# Shaping a minibinder around a proline loop in GreA

A proline sits in a loop of the transcription elongation factor GreA, between a threonine and a lysine, offering its rigid ring to a partner. Our target is GreA from the Patescibacteria group, and our binder is a 68-residue helical miniprotein.

Target sequence: MTQIRFTKEGYDKLKNEYQELLVQRPAAVEDLKKARELGDLSENGYYKAARSKLSFIDNRLQIIKFHLRTAVVVEAVNSKMVGIGSVVTLSDGKSVRTFNIVGDLEADPGQGKLSLLSPIGRAIAKKSAGSEIRIVTPKGEVVYKIVSVS

Starting binder: SEEDPNSAGPMSEEELDAFVDWIRKYGDKYGLPEEVKKMSDEELKAFLREKVKGVPRKERPLYLLALF

Predicted structure:
């Protein structure tokens, strides 16, 4: 039910993974078939490995199919407002931090990837450079200025 | 030292308590995920300890505002 927002690049990456798994699957099925033909050996290392690989592929395919079905690809608007695909620089007056605005499942703050579902992401969404936002943190209220959006 | 703003050491109990209190008081206001709001205090502290590994103390508030 819930729509999941992706960048074009994030969506394409997911589609590519799906196709790669589809290419791998026939060989995994054949390996499992061959392992079964060696007899009913549940302790057979080849059988266990073949079963595990196919299970991983099928589980991953199911997850990706669900994400692709529920995905909404958000194109970066060539605008000065914060949205998916933007590069945003924030300042608290002491330091600056730059974030790439990414899709709902792609957040990684340690690598500068920020979701618009996060507290800071929600506060800056659809805002322009020069805007100020106030956020209460565990250490008190902080005012962040949007230094740039590109 | 634990109060050094550049320190990336483990969160103190005081720091953990402050972040948990913040989640309880402001989690709805900032739209935190339901699974986070349903965690016990001990589960939240364990989650926070893991997520801030290697994050300098001065950067932790912004990091956590970006993490959820």
């Amino acid at each position: 039910m819930t729509q999941i927002r992706f960048t074009k690049e994030g969506y394409d990456k997911l589609k590519n993974e799906y196709q790669e798994l589809l290419v791998q699957r026939p060989a995994a099925v054949e390996d499992l078939k061959k392992a079964r033909e060696l007899g009913d050996l549940s302790e057979n290392g080849y059988y266990k490995a073949a079963r595990s690989k196919l299970s991983f592929i099928d589980n991953r395919l199911q997850i990706i199919k669900f994400h692709l079905r529920t995905a909404v690809v958000v194109e970066a608007v060539n605008s000065k407002m914060v949205g998916i695909g933007s590069v945003v620089t924030l300042s608290d007056g002491k330091s600056v931090r730059t974030f790439n605005i990414v899709g709902d499942l792609e957040a990684d703050p340690g690598q500068g990837k920020l979701s618009l579902l996060s507290p800071i992401g929600r506060a800056i969404a659809k805002k322009s450079a020069g805007s100020e936002i106030r956020i209460v943190t565990p250490k008190g209220e902080v005012v962040y200025k949007i230094v740039s959006v590109s | 030292s634990e109060e050094d703003p550049n320190s990336a050491g483990p969160m103190s109990e005081e720091e953990l308590d402050a972040f948990v209190d913040w989640i309880r008081k402001y989690g709805d206001k900032y739209g935190l995920p339901e699974e986070v709001k349903k965690m016990s205090d001990e589960e939240l502290k364990a989650f926070l300890r893991e997520k801030v590994k290697g994050v300098p103390r001065k950067e932790r508030p912004l990091y956590l505002l970006a993490l959820f």

Every structure and binding verdict here is computed, not measured.

That proline is the target's Pro138. The binder's first helix lies against Val136 through Pro138, while its fourth helix covers a neighboring patch around Phe99, Pro119 and Ile120. Throughout, residues numbered above 68 belong to GreA and the rest to the binder. Each candidate is compared with the baseline, the best design so far.

## P61I

Pro61, in the fourth helix, rests against Thr137 and Lys139. Is binding preserved, improved or reduced following P61I?

Predicted binding improves, and the change joins the baseline. Isoleucine touches the same residues, so the contacts alone don't explain the gain. It may fit them more snugly.

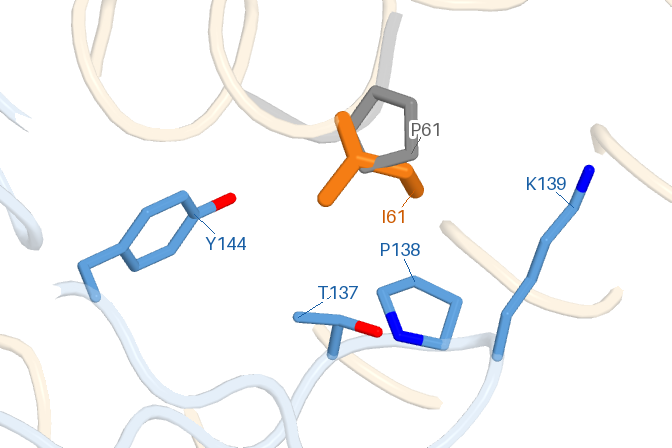
P61I beside Thr137, Pro138 and Lys139, with the old side chain gray, the new one orange and target residues blue. Throughout, dashed lines are the polar contacts of just the one model drawn; the text counts only contacts that most of the models share.

## W22M

In the first helix, Trp22 hydrogen-bonds to Val136's backbone and leans on Thr137 and Pro138. What's the likely effect of W22M?

A large predicted loss, with no reliable placement of the binder, so Trp22 stays. Methionine lacks both tryptophan's broad ring and its NH donor, and either could matter.

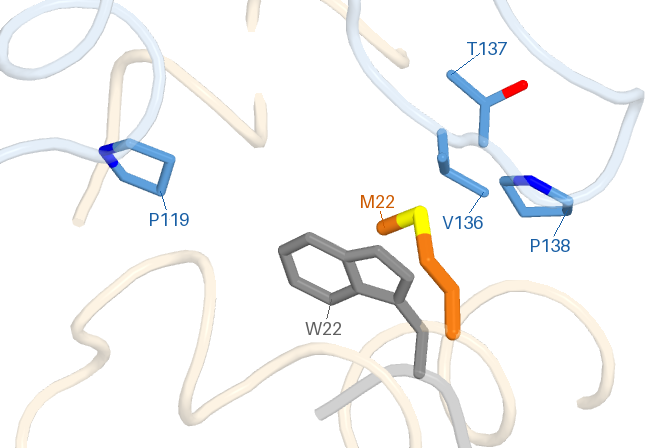
W22M near the target's Val136, Thr137 and Pro138.

## E15Q, W22F and A66Y

Glu15 has no steady partner, Trp22 bonds to Val136, and the fourth helix's Ala66 meets Phe99 and Pro109. If E15Q, W22F and A66Y were made, would binding suffer?

Yes, predicted binding suffers badly. Phe22 still touches the loop but loses the hydrogen bond. Tyr66 gains one to Arg97, while neighboring Leu67 and Phe68 lose contacts. The missing donor or crowding at 66 could be responsible.

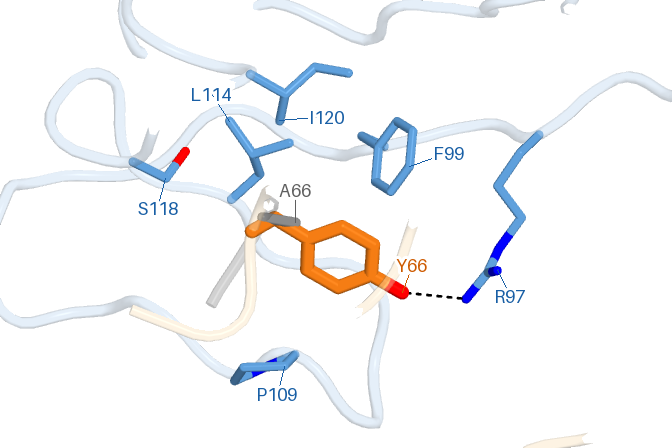
A66Y among the target's Arg97, Phe99, Pro109 and Leu114.

## L32K, I61T and L65P

Leu32, in a loop, touches Pro119, and Ile61 meets Thr137 and Lys139. Leu65 nestles among Pro119, Ile120 and Ile135, its backbone hydrogen-bonded to Ile120's. How does a candidate with L32K, I61T and L65P compare?

It is modelled to bind far more weakly than the baseline. Lys32 disengages, Thr61 shifts to Val142 and Tyr144, and Pro65 only grazes the target, without the backbone bond. Proline may distort the fourth helix, though any of these changes could contribute.

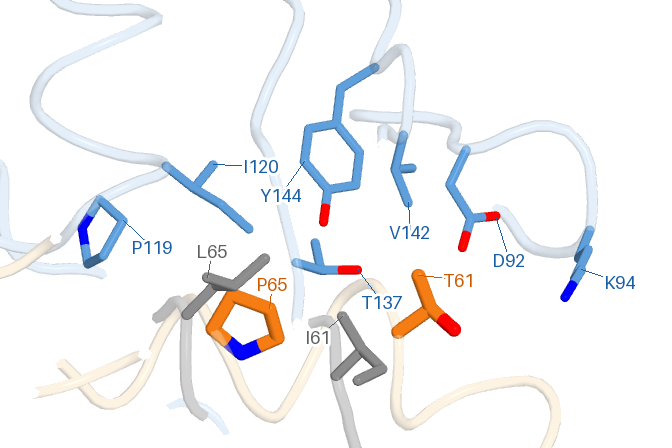
L65P and I61T near the target's Pro119, Ile120, Val142 and Tyr144.

## E3N, F19Y and L62I

Glu3 has no stable contact, Phe19 lies on Pro138, and Leu62 sits among Arg97, Phe99, Ile120 and Tyr144. Do E3N, F19Y and L62I weaken or strengthen the grip?

Neither: the predicted grip is essentially unchanged, and the baseline stands. Tyr19 keeps a ring on Pro138, and Ile62 retains leucine's partners except Ile120, consistent with conservative swaps.

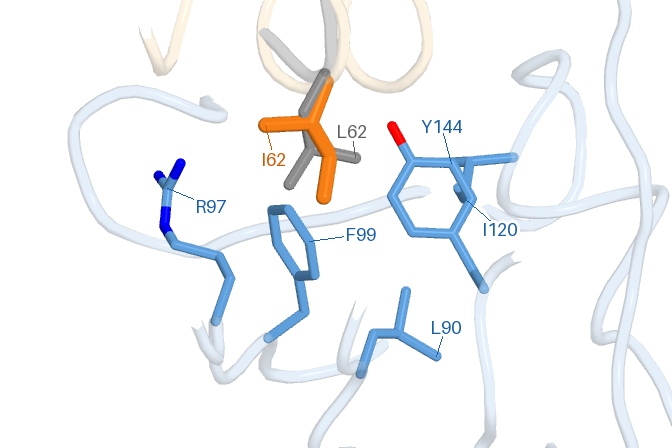
L62I beside the target's Arg97, Phe99, Ile120 and Tyr144.

## L32F, I61V and F68L

Leu32 and the terminal Phe68 both touch Pro119, while Ile61 meets Thr137 and Lys139. Is binding preserved, improved or reduced after L32F, I61V and F68L?

It is predicted to be preserved, and the changes are not kept. Phe32 holds Pro119, Leu68 merely brushes it, Val61 meets Thr137 and Pro138, and Ala66 loses Phe99. Staying nonpolar may make this combination tolerable.

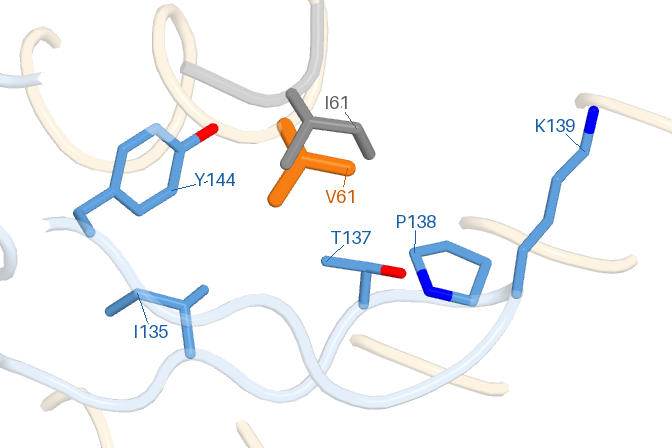
I61V beside the target's Thr137, Pro138 and Lys139.

## A18L, F19L and Y30D

Along the first helix, Ala18 grazes Pro138 and Phe19 rests on it. Tyr30 contacts Pro119 and Ile135 and hydrogen-bonds to Val136's backbone. What should we expect from A18L, F19L and Y30D?

A steep loss in computed binding, with no trustworthy bound arrangement. Aspartate would put a short, charged side chain against nonpolar surface, a plausible cause that can't be separated from the other changes.

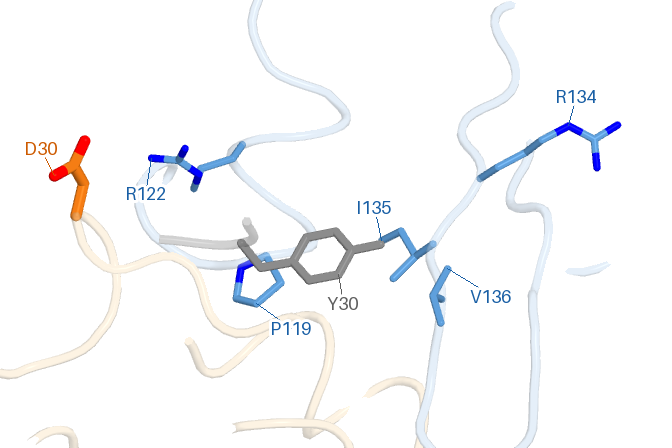
Y30D laid onto the earlier design's pose, near the target's Pro119, Ile135 and Val136.

## E2N, F19W and L62I

Glu2 has no steady partner, Phe19 covers Pro138, and Leu62 occupies the patch around Phe99. Would binding suffer with E2N, F19W and L62I?

No, predicted binding improves, and all three changes enter the baseline. Asn2 stays free, Trp19 lies on Pro138, and Ile62 keeps all of leucine's partners. A broader ring against proline is an appealing explanation, since L62I also appears in an earlier neutral candidate, but F19W is never tested alone.

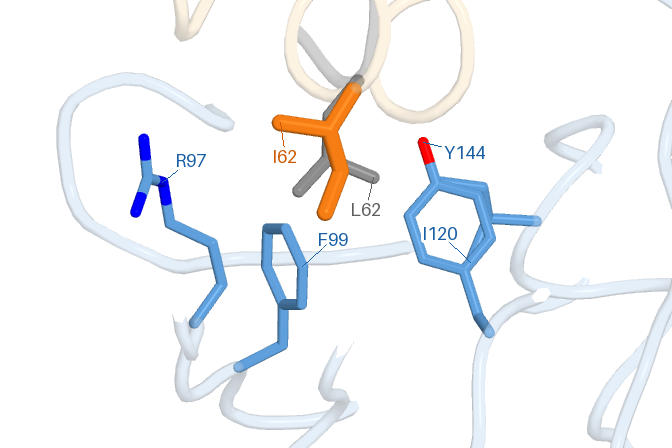
L62I among the target's Arg97, Phe99, Ile120 and Tyr144.

## Y26W, L32Q and L65V

Tyr26 leans on Val136, Leu32 now only skims Pro119, and Leu65 contacts Pro119, Ile120 and Ile135. How does binding compare after Y26W, L32Q and L65V?

The candidate is predicted to bind much more weakly. Trp26 moves to Pro119 and Arg122, Gln32 has no partner, and Val65 keeps its backbone bond but loses Pro119. The unchanged Tyr30 loses its packing and hydrogen bond, suggesting that the disruption spreads.

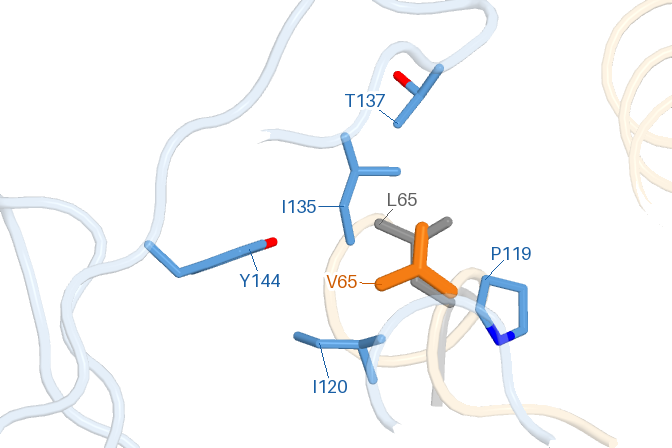
L65V near the target's Pro119, Ile120 and Ile135.

## Y26V

Tyr26 reaches from the first helix to Val136. Does Y26V weaken or strengthen the hold?

It weakens the predicted hold. Val26 makes no lasting contact, probably because it is too short to span the gap.

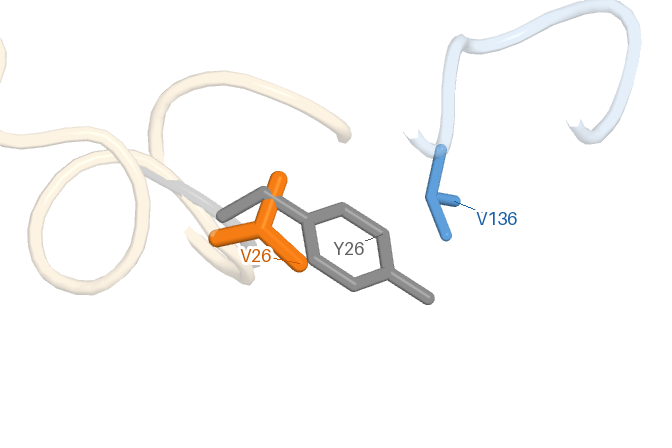
Y26V beside the target's Val136.

## E59R

Glu59, in the fourth helix, just brushes Arg97. Does E59R preserve, improve or reduce binding?

Computed binding is preserved, and the baseline stands. Arg59 finds no steady partner. Tolerance of a charge reversal suggests that the original pairing contributes little.

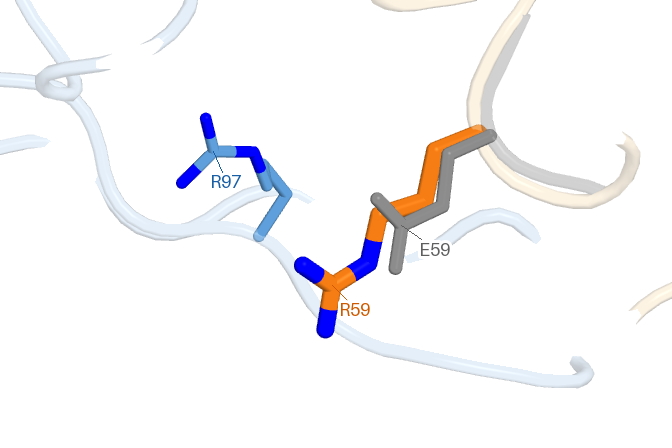
E59R near the target's Arg97.

## I61W

Ile61 sits against Thr137 and Lys139. What's the likely effect of I61W?

A large drop in predicted binding. Trp61 keeps Thr137 but trades Lys139 for Val142 and Tyr144. Its ring is probably too bulky for a spot that accommodates isoleucine or valine.

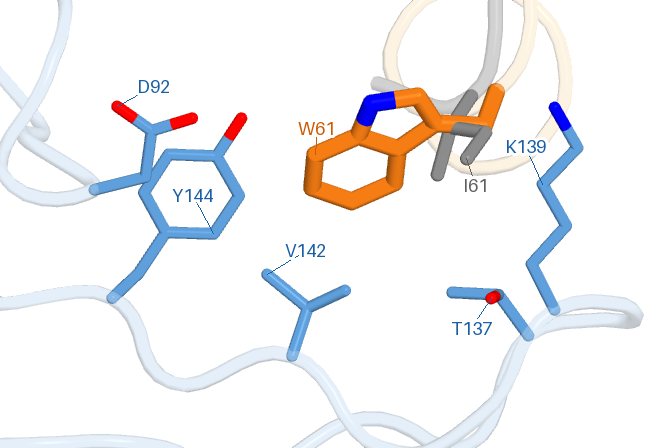
I61W among the target's Thr137, Lys139, Val142 and Tyr144.

## G31S

Gly31, in the loop after the first helix, lightly touches Leu117 and Arg122. Would G31S hurt binding?

No, binding is expected to hold steady, and the baseline keeps glycine. Ser31 settles against Arg122 and Leu32 against Pro119, but these peripheral contacts apparently add little.

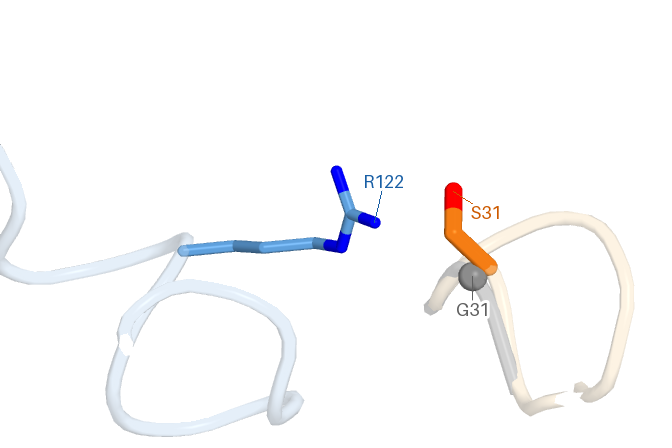
G31S beside the target's Arg122.

## L65R

Leu65 lies among Pro119, Ile120 and Ile135, with its backbone bond to Ile120. How does L65R compare with the baseline?

Modelled binding is far weaker. Arg65 loses Pro119 and the Ile120 bond. It instead hydrogen-bonds to Val136's backbone, while Tyr30 loses its own bond there. The long, charged side chain likely suits this greasy patch poorly and displaces Tyr30.

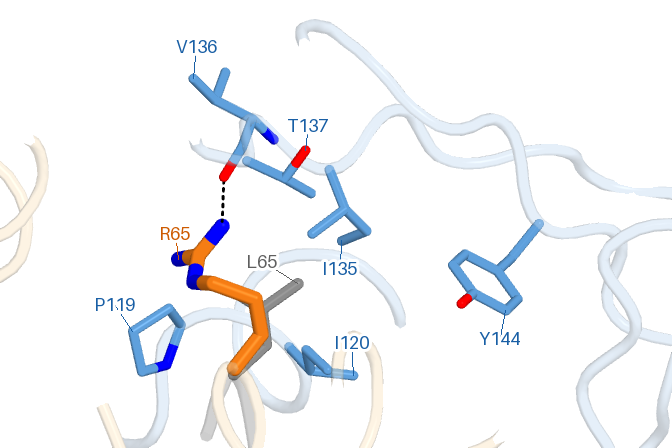
L65R among the target's Pro119, Ile120, Ile135 and Val136.

## L32Y

Leu32 makes only glancing contact with Pro119. Does L32Y loosen or tighten the grip?

It greatly loosens the predicted grip. Tyr32 presses on Pro119, while Phe68 leaves that residue and forms a backbone hydrogen bond to Ser115. Glu15 gains a salt bridge to Lys139. These contacts don't readily explain the loss, though phenylalanine's tolerance here in an earlier combination casts suspicion on the hydroxyl.

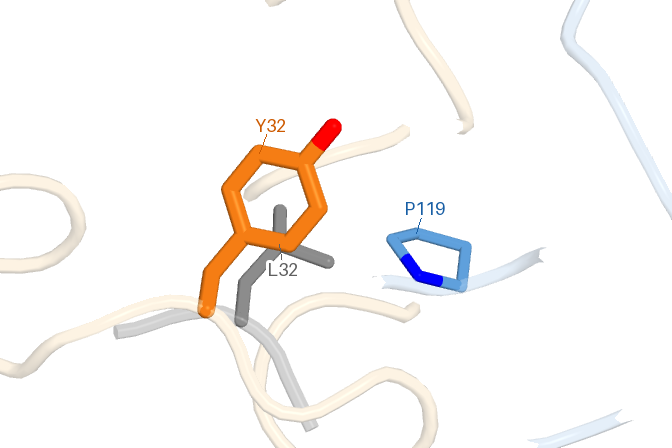
L32Y beside the target's Pro119.

## D4N

Asp4, near the binder's N-terminus, has no steady target contact. Is binding preserved, improved or reduced following D4N?

Preserved, by prediction, presumably because Asn4 also stays off the interface. The change is not carried forward.

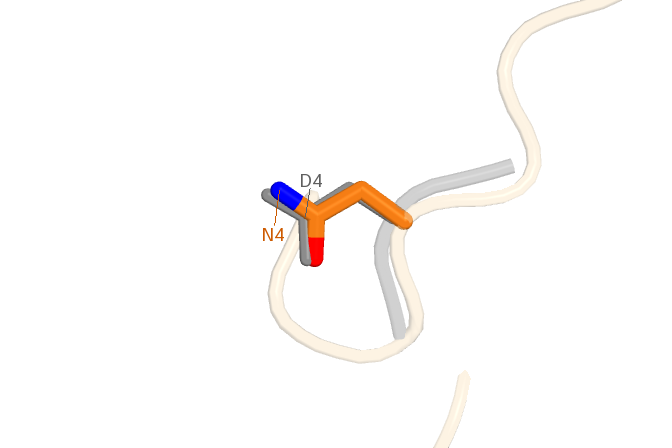
D4N, with no target residue close enough to draw.

## What GreA wants from a binder

The best design carries E2N, F19W, P61I and L62I, and is predicted to bind far better than the start.

Final binder: SNEDPNSAGPMSEEELDAWVDWIRKYGDKYGLPEEVKKMSDEELKAFLREKVKGVPRKERIIYLLALF

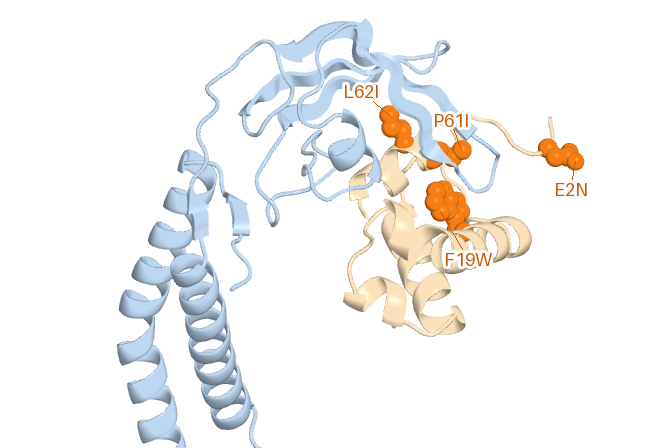
The final complex, with the target pale blue, the binder pale orange and side chains that differ from the start as orange spheres.

The predictions favor an aromatic face on the first helix: Trp19 on the target's Pro138, Tyr26 reaching Val136, and Trp22 and Tyr30 combining packing with hydrogen bonds to Val136's backbone. Candidates that lose either bond fare much worse.

On the fourth helix, they favor medium-sized aliphatic side chains: isoleucine at 61, isoleucine or leucine at 62, and leucine at 65 against the target's Pro119, Ile120 and Ile135. Tyr63, Ala66 and Leu67 complete the interface around Pro109, and Phe68 meets Pro119.

They argue against tryptophan at 61, arginine at 65, tyrosine at 32 and a short side chain at 26. Positions 4, 31 and 59 tolerate the changes tried, with no predicted gain.